# Remodelling an antibody interface on a bacterial helix-turn-helix protein

The surface covered by the antibody is a patch of exposed helix faces and the loops beside them, on the helix-turn-helix protein from *Ruminiclostridium cellobioparum*. Proteins with this fold commonly bind DNA. The patch mixes basic side chains with small and nonpolar ones, so a binder meets both charge and grease. Structures and outcomes alike were computed by a structure prediction model; nothing here was measured in a laboratory.

Target sequence, possibly one domain of the full protein: MSTKNKLKANINGKQIKIRLIELGMSQVDLARATGASKHYINHIISGYRSGYKYREAIEKVLGIKSE

Starting antibody, heavy and light variable domains: VH: QVQLVQSGAEVRKPGASVKVSCKASGDTFSRYFISWVRQAPGQGLEWMGSIVPILGIAAYAQKFQGRVTITADESTSTAYMELSSLRSEDTAIYYCARESLGPSGFNSWGKGTLVTVSS VL: DIQMTQSPSTLSASIGDRVTITCRASEGIDFYVAWYQQKPGKAPKLLIYKADKLQSGAPSRFSGSGSGTDFTLTISSLQPDDFATYYCQQFYSFPDTFGGGTKLEIK

Predicted structure:
């Protein structure tokens, strides 16, 4: 798989970043609201990892759909 | 502009449960923290737990060892705190408070609900 | 859990004095501190949020400072209405711990 395919697999992380800015929220704020660890949120946003464990909570807090 | 209206004072015996309500008016309810803070006579403020109503899942202070349940009903804009297995040490004023998710501190507080636990 | 150590527990002061109350967090919490004023029989009232932001309606003689672990609430010129108990609170991570409080008394 190419690096571009991995970046597409991380599109949720970029959407999360944009939505946080729109809502005036930090990654710390999202972690606190969803019950995820700050490290877990950071890994979702900056890494190749999906946010599957907290996906529904993140979507509800941010008002987004990541399908 | 949000008002948090709490249910009235309660008296309970040790071993019983109590459920306190907190109705929000004036603003949206779903994407806020609704938190419960208690204060025993002559003591400081103690955070008990918080809920984000749209999620329906609460975080709790470990001290309460599963005795507290915090819930929210979005259709009535009402949060609830139920404390079970009451002890005399649970005698306190129980406040609800609201905070935005991009936090600005607890800028709205209920007036408090006195819960008295006596044998 | 993040502990908030507030000092002093009691402070005696006179009208017109400059008053300083401190909180120390057991670990770094950036600017995630709020300060509350509470009078007997009343709910707490937010004064300062995000370490240094004055809440709407709070008197301008109140100010906050600090970041990381050390935070300060200052009253520049104490007024009769300011005799109350003050609490800091961290909201960096749950549990959202409060400091032990500072009772500000008239000298």
């Amino acid at each position: 798989m190419s690096t571009k395919n991995k970046l597409k697999a991380n599109i949720n992380g970029k959407q999360i970043k944009i939505r946080l800015i729109e809502l005036g929220m930090s990654q710390v704020d999202l972690a606190r609201a969803t019950g995820a660890s700050k490290h877990y949120i950071n890994h979702i946003i900056s890494g190749y990892r999906s946010g599957y464990k907290y996906r529904e909570a993140i979507e509800k807090v941010l008002g987004i759909k990541s399908e | 502009q949000v008002q948090l209206v709490q249910s009235g004072a309660e008296v309970r015996k040790p071993g019983a449960s109590v459920k306190v309500s907190c109705k929000a008016s004036g603003d949206t309810f779903s994407r806020y923290f609704i938190s419960w803070v208690r204060q025993a006579p002559g003591q400081g403020l103690e955070w008990m737990g918080s809920i984000v109503p749209i999620l329906g899942i609460a975080a709790y202070a470990q001290k309460f060892q599963g005795r507290v349940t915090i819930t929210a009903d979005e259709s009535t804009s009402t949060a609830y705190m139920e404390l079970s297995s009451l002890r005399s040490e649970d005698t306190a004023i129980y406040y609800c408070a609201r905070e935005s998710l991009g936090p600005s501190g607890f800028n709205s507080w209920g007036k408090g609900t006195l819960v008295t636990v006596s044998s | 859990d993040i502990q908030m150590t507030q000092s002093p527990s009691t402070l005696s002061a006179s009208i017109g004095d400059r008053v300083t109350i401190t909180c120390r967090a057991s670990e770094g919490i950036d600017f995630y501190v709020a300060w509350y004023q509470q009078k007997p029989g009343k709910a707490p009232k937010l004064l300062i949020y995000k370490a240094d932001k004055l809440q709407s309606g709070a008197p301008s003689r109140f100010s906050g400072s600090g970041s990381g672990t050390d935070f300060t609430l200052t009253i520049s010129s104490l007024q009769p209405d300011d005799f109350a108990t003050y609490y800091c609170q961290q909201f960096y991570s749950f549990p959202d711990t409060f400091g032990g409080g500072t009772k500000l008394e008239i000298k």

Residues are counted sequentially along each chain. In the starting model, the heavy chain covered target residues Met25, Ala33, Ala57, Lys60 and Val61, while the light chain lay over Ser26, Val28, Asp29 and Lys38. Both chains met at target Arg32. Each mutant below was compared with the best design so far.

## 1. Heavy F33E

Heavy Phe33, in CDR-H1, packed against target Arg32 and Ala33. The swap put an acid in place of its aromatic ring. Predicted affinity fell sharply, and the best design so far was kept. No contacts of Glu33 could be read with confidence. Opposite charge near Arg32 evidently did not compensate, perhaps because a charged group suits the nonpolar contact with Ala33 poorly.

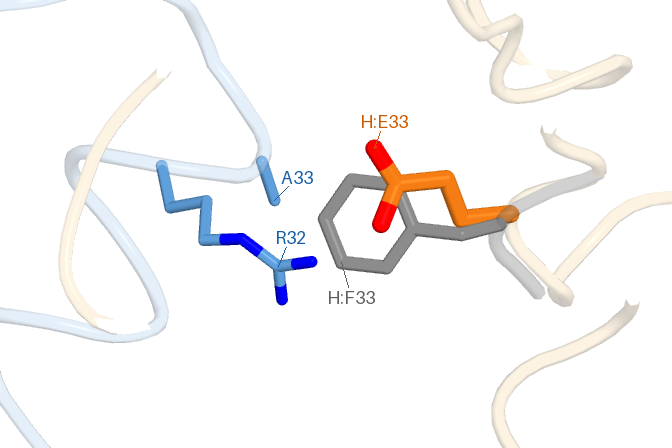
Heavy F33E laid onto the earlier design's pose, with the old side chain in gray, the new one in orange, and target Arg32 and Ala33 in blue. Only one of the repeated predictions is pictured each time, with dashes for its possible hydrogen bonds; the description keeps to bonds found in a majority of the models.

## 2. Heavy L55R

Heavy Leu55, in CDR-H2, sat against target Ala57, Lys60 and Val61. The swap replaced this nonpolar side chain with a long, positively charged one. The calculation strongly disfavored the mutant, which was not carried forward. The placement of Arg55 was too uncertain to interpret, but a positive charge beside Lys60 would probably be repelled.

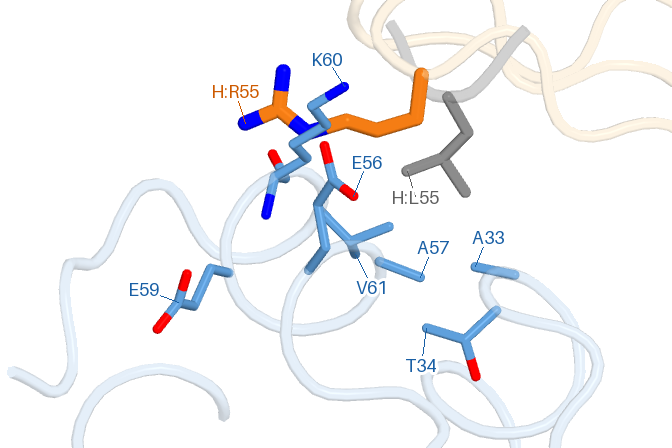
Heavy L55R laid onto the earlier design's pose, near target residues including Ala57, Lys60 and Val61.

## 3. Heavy G102Y, heavy P103N and light F94D

Three swaps were made together. In CDR-H3, heavy Gly102 only grazed target Gly24, Met25 and Asp29, and heavy Pro103 rested on Asp29. In CDR-L3, light Phe94 packed against Arg32. The mutant was predicted to bind more weakly, so the best design so far stood. None of the new side chains had a dependable position. Added bulk at Gly102 may have crowded the loop, but the three effects cannot be separated.

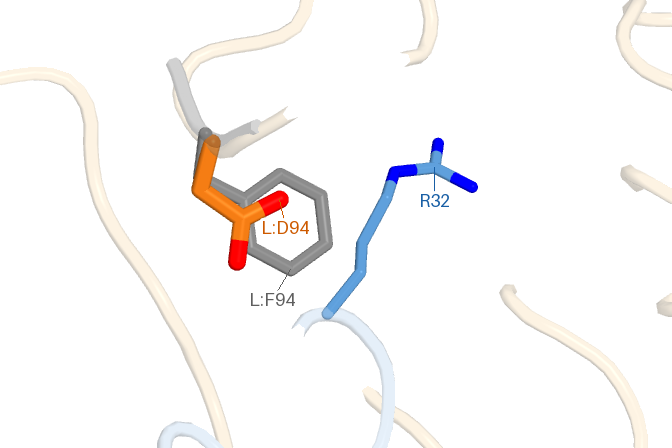
Light F94D laid onto the earlier design's pose, with target Arg32.

## 4. Light F91L

Light Phe91, in CDR-L3, made a hydrogen bond to target Arg32 through its own backbone. The swap kept a nonpolar side chain but removed the aromatic ring. Computed binding went down by a wide margin, and Phe91 was retained. No trustworthy contacts were available for Leu91. Because the known bond came from the backbone, the contacts do not explain the size of the loss.

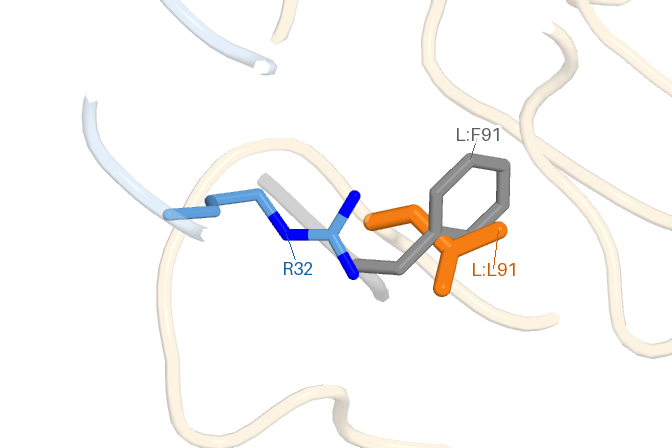
Light F91L beside target Arg32.

## 5. Heavy R31E and heavy V52I

Heavy Arg31, in CDR-H1, reached the backbone of target Lys60 with a side-chain hydrogen bond. Heavy Val52, in CDR-H2, made only slight contact with Ala33. One swap reversed a charge; the other slightly enlarged a nonpolar side chain. The predicted effect was strongly negative, and neither swap was kept. Neither new residue was placed reliably. Loss of the Arg31 hydrogen bond is a plausible cause, though V52I may have contributed.

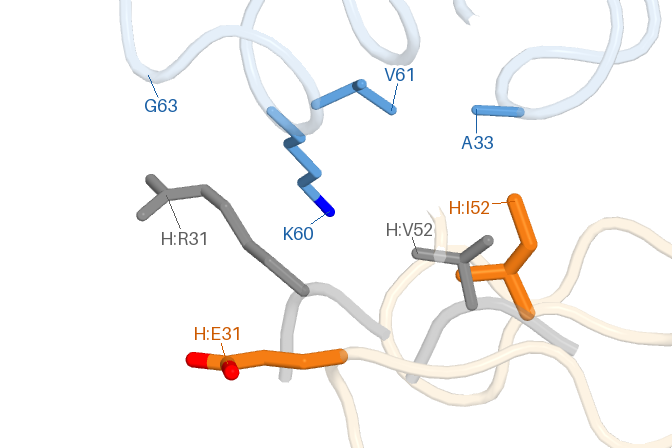
Heavy R31E and V52I, with target Ala33, Lys60, Val61 and Gly63.

## 6. Heavy F33L, heavy L101G and light F94H

This mutant changed three packing residues: heavy Phe33 against target Arg32 and Ala33, heavy Leu101 (CDR-H3) against Met25 and Val61, and light Phe94 against Arg32. It was predicted to bind more tightly than neither its parent nor any rival to it: predicted affinity fell, and the best design so far was unchanged. The new contacts could not be resolved. Together the swaps removed considerable nonpolar surface, most obviously at Gly101, which probably weakened the packing; no single swap can be blamed.

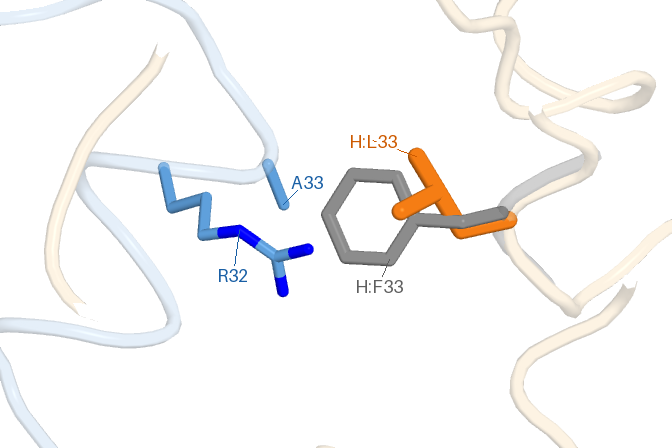
Heavy F33L laid onto the earlier design's pose, with target Arg32 and Ala33.

## 7. Light D96Y

Light Asp96, in CDR-L3, formed a salt bridge with target Arg32. The swap exchanged its negative charge for a larger, aromatic side chain with a hydroxyl group. Computed binding was essentially level, and Asp96 was kept. Tyr96 made a hydrogen bond to Arg32 and packed against it. Elsewhere, heavy Leu101 gained Ala33, light Tyr32 gained Asp29, and the backbone of light Tyr92 bonded to Arg32. These contacts probably offset the lost salt bridge.

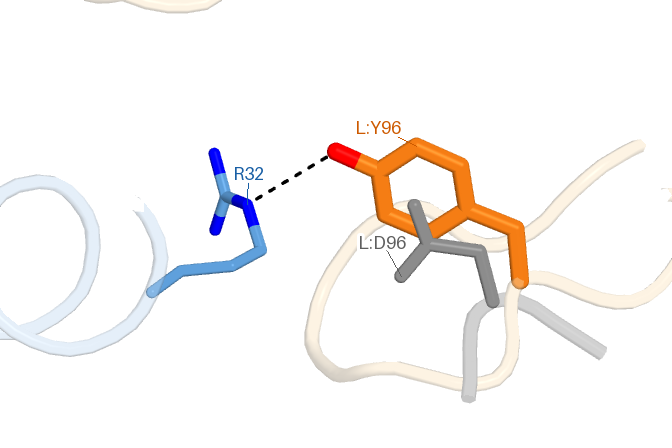
Light D96Y beside target Arg32.

## 8. Heavy R31W, heavy G102F and light Y92E

Heavy Arg31 again held the backbone of target Lys60, heavy Gly102 skimmed Gly24, Met25 and Asp29, and light Tyr92 (CDR-L3) packed against Val28 and Lys38. Their replacements were two bulky aromatics and an acid. The calculation disfavored this mutant heavily, leaving the best design so far in place. All three new side chains were poorly defined. Large rings at positions 31 and 102 may have fitted badly, but the combination hides each contribution.

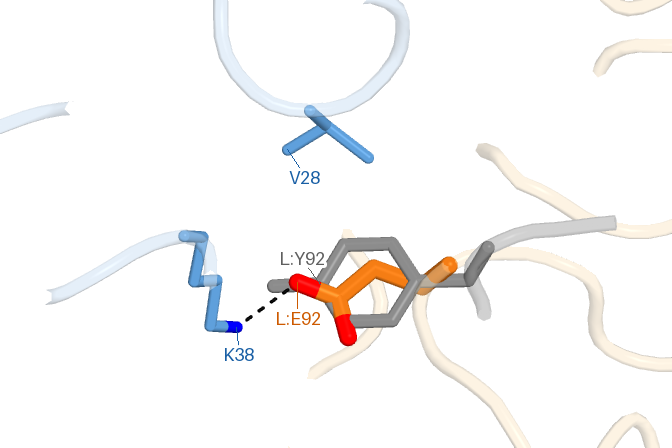
Light Y92E, with target Val28 and Lys38.

## 9. Heavy L55I

Heavy Leu55 still lay against target Ala57, Lys60 and Val61. The swap kept its size and nonpolar character, changing only the branching. Predicted affinity was about the same, so Leu55 remained. Ile55 kept Ala57 and Val61 but lost its packing on Lys60. Preserved nonpolar contact probably accounts for the small difference.

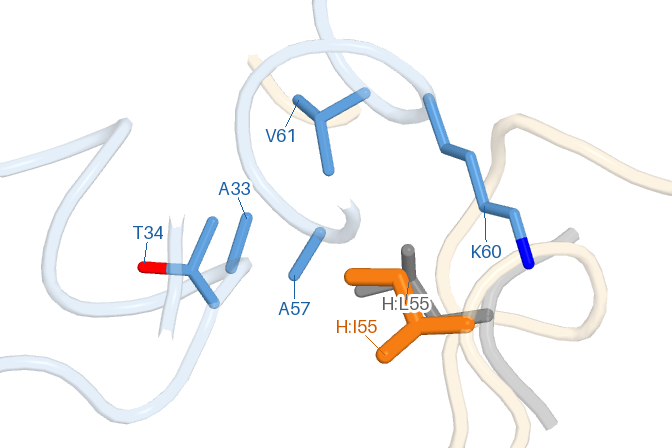
Heavy L55I, with target Ala33, Thr34, Ala57, Lys60 and Val61.

## 10. Heavy R31L and heavy L101K

Here a charge was removed at one site and introduced at another. Heavy Arg31 bonded to the backbone of target Lys60, and heavy Leu101 packed against Met25 and Val61. The mutant was predicted to bind far more weakly and was set aside. Neither replacement had a clear set of contacts. Leu31 could not replace the side-chain hydrogen bond, and Lys101 probably suited a nonpolar pocket badly; their shares remain unknown.

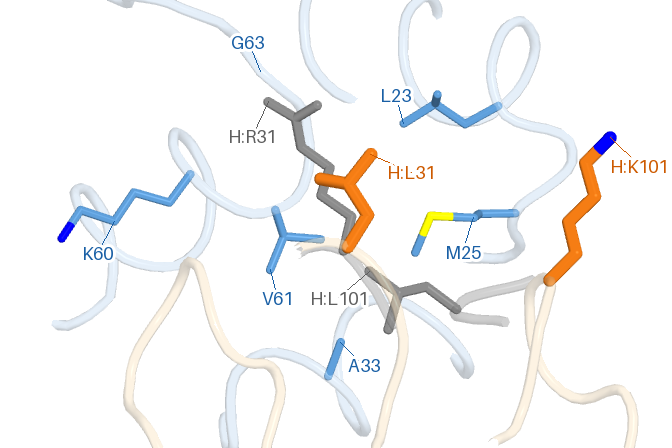
Heavy R31L and L101K laid onto the earlier design's pose, near target residues including Met25, Lys60 and Val61.

## 11. Heavy I57L, light Y32R and light Y92D

Heavy Ile57, in CDR-H2, had no steady contact with the target. Light Tyr32, in CDR-L1, hydrogen-bonded to Ser26 and Asp29 and packed on Val28, while light Tyr92 lay against Val28 and Lys38. All three were swapped at once. Predicted affinity rose, and the mutant became the best design so far, carrying all three swaps. Leu57 now packed on Thr34, and heavy Leu101 reached Ala33. Light Arg32 made light contact with Ser26, Val28 and Asp29, as did Asp92 with target Arg32. Opposite charges in both pairs may have helped, but no swap was isolated.

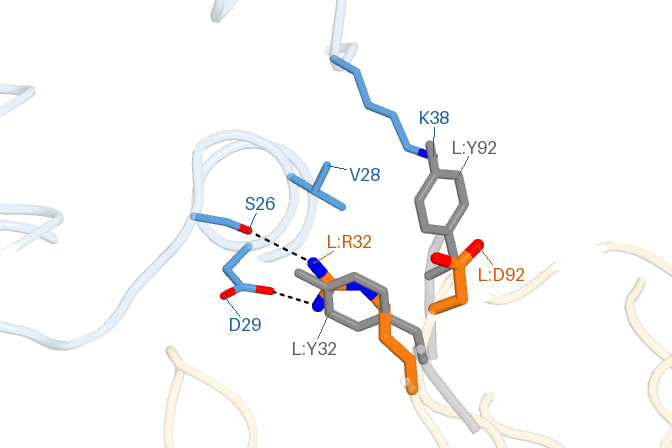
Light Y32R and Y92D, with target Ser26, Val28, Asp29 and Lys38.

## 12. Heavy I54M, heavy L55F and heavy L101N

Heavy Ile54 packed on target Lys60, Leu55 on Ala57, Lys60 and Val61, and Leu101 on Met25 and Ala33. The swaps brought a flexible side chain, an aromatic ring and a polar amide. Computed binding dropped steeply, and the best design so far was retained. The model gave no firm placement for any of them. Phe55 may have been too large and Asn101 too polar, though the data cannot divide the loss.

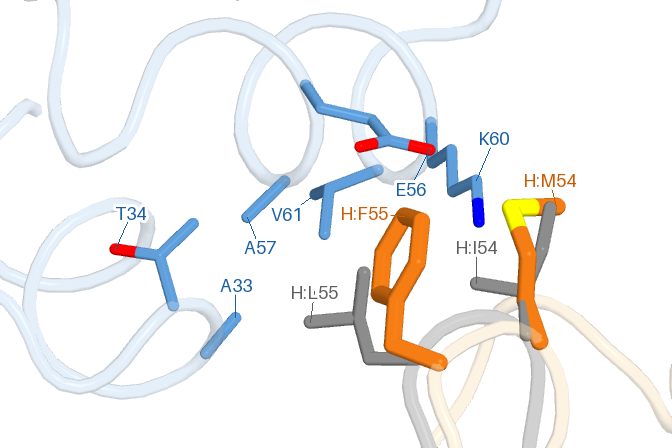
Heavy I54M and L55F laid onto the earlier design's pose, near target residues including Ala57, Lys60 and Val61.

## 13. Heavy L101W and light D96R

Heavy Leu101 packed against target Met25 and Ala33, and light Asp96 held Arg32 in a salt bridge. One swap enlarged the nonpolar side chain; the other reversed the charge. The predicted effect was strongly negative, and neither change was adopted. Contacts for both new residues were unclear. Arg96 would set like charges together at target Arg32, a likely penalty, although Trp101 may share the responsibility.

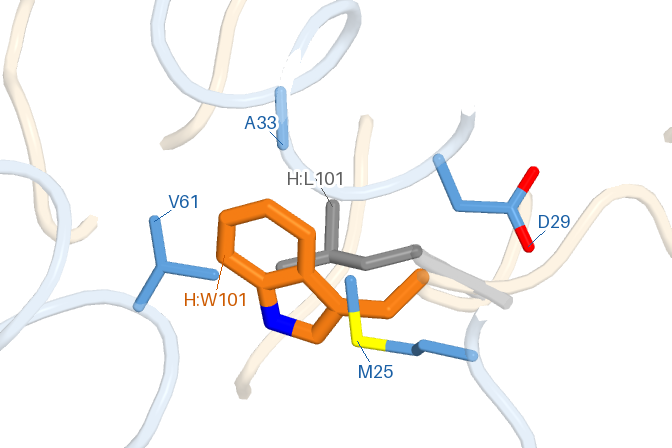
Heavy L101W laid onto the earlier design's pose, with target Met25, Asp29, Ala33 and Val61.

## 14. Heavy F33Y and light D92Y

Heavy Phe33 packed on target Arg32 and Ala33, while light Asp92 touched Arg32 only lightly. The first swap added a hydroxyl group to the ring; the second restored the starting tyrosine at light position 92. The calculation favored the mutant, which became the best design so far with both swaps. Heavy Tyr33 hydrogen-bonded to Arg32 and to the backbone of Ala33, still packing on Ala33. Light Tyr92 made slight contact with Arg32, and heavy Glu99 lost its salt bridge there. The added hydroxyl probably helped, but D92Y cannot be discounted.

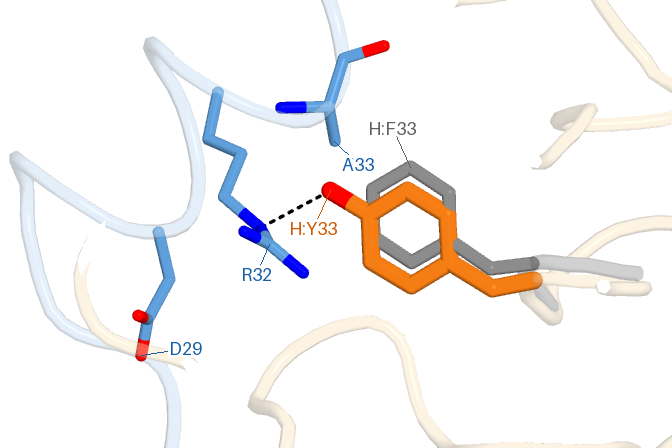
Heavy F33Y, with target Asp29, Arg32 and Ala33.

## 15. Heavy L101I and light F94K

Heavy Leu101 now packed on target Met25, Ala33 and Val61, and light Phe94 on Arg32. The swaps altered the branching of one side chain and gave the other a positive charge. Predicted affinity fell sharply, so both original residues stayed. Ile101 kept all three contacts, whereas Lys94 sat close to the like charge of Arg32. Heavy Tyr33 lost its hydrogen bond to Arg32, despite new contacts from light Arg32 and Phe91. Charge repulsion at Lys94 is the likelier cause, though the swaps were not tested apart.

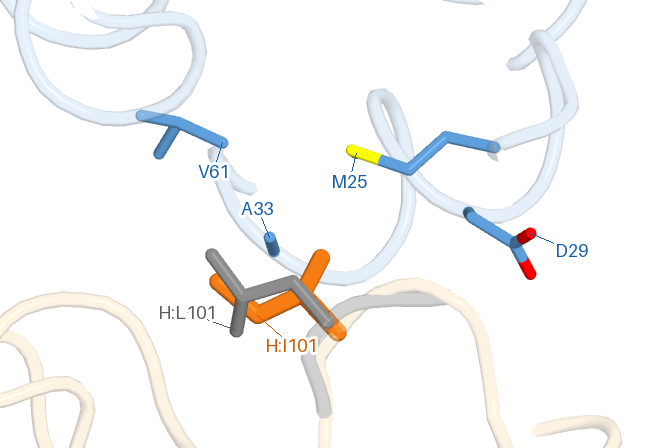
Heavy L101I, with target Met25, Asp29, Ala33 and Val61.

## 16. Heavy E99M

Heavy Glu99, in CDR-H3, had only marginal contact with target Arg32 after losing its salt bridge. This single swap replaced the acid with an uncharged, largely nonpolar side chain. Computed binding went up, and E99M joined the best design so far. Met99 also touched Arg32 only marginally, but heavy Tyr33 now packed on Arg32 and light Arg32 hydrogen-bonded to Ser26. Removing a charge without a firm partner may have helped; the direct contacts at position 99 explain little.

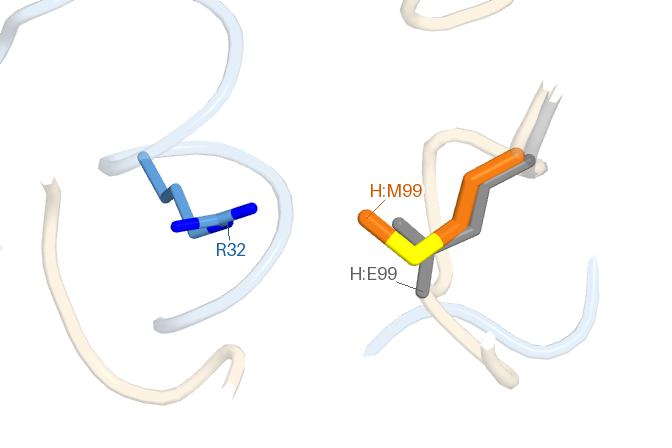
Heavy E99M beside target Arg32.

## The best design overall

The last mutant was the best overall, with a large predicted gain over the starting antibody. It carried heavy F33Y, I57L and E99M and light Y32R; light position 92 was tyrosine again. The model was moderately confident in its interface, where light Arg32 also formed a salt bridge with target Asp29.

Final design, heavy and light variable domains: VH: QVQLVQSGAEVRKPGASVKVSCKASGDTFSRYYISWVRQAPGQGLEWMGSIVPILGLAAYAQKFQGRVTITADESTSTAYMELSSLRSEDTAIYYCARMSLGPSGFNSWGKGTLVTVSS VL: DIQMTQSPSTLSASIGDRVTITCRASEGIDFRVAWYQQKPGKAPKLLIYKADKLQSGAPSRFSGSGSGTDFTLTISSLQPDDFATYYCQQFYSFPDTFGGGTKLEIK

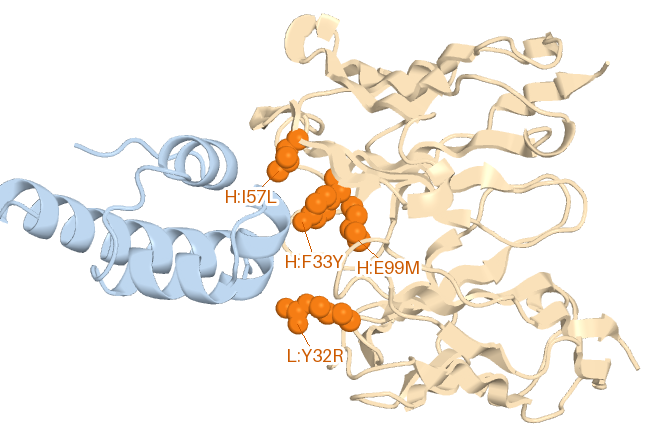
The whole final complex, with the target in pale blue, the antibody in pale orange, and side chains that differ from the start as orange spheres.

## What this target wants from a binder

The predictions favored a nonpolar, medium-sized side chain at heavy position 55, against Ala57, Lys60 and Val61. Leucine and isoleucine were nearly equal there, while arginine was strongly disfavored. Leucine at heavy 101 served the neighboring surface of Met25, Ala33 and Val61. Its replacements all appeared in losing combinations, so the case against each is suggestive, and isoleucine at least kept the contacts.

Around target Arg32, the predictions favored an aromatic residue at heavy 33. Glutamate failed there on its own, and tyrosine appeared in a winning pair. Light Phe91 was also worth keeping, for reasons the contacts leave open. Phenylalanine remained the safest choice at light 94, and a positive charge there looked especially unwise. At light 96, aspartate and tyrosine performed alike, whereas arginine failed only alongside another swap. Negative charge near Arg32 was no guarantee of success: at heavy 99, methionine was favored over glutamate.

At the edges, heavy Arg31 was best left to hold the backbone of Lys60, since every mutant that changed it lost heavily, always with other swaps present. Light Arg32 suited the area near Ser26 and Asp29, and heavy Leu57 gained Thr34, but both arrived in one combination. Light 92 gave no clear rule, and bulky rings at heavy 102 appeared only in losing mutants. Overall, the predictions favored nonpolar packing beside Ala57 and Val61, aromatic and hydrogen-bonding contact at Arg32, and no added positive charge beside Arg32 or Lys60.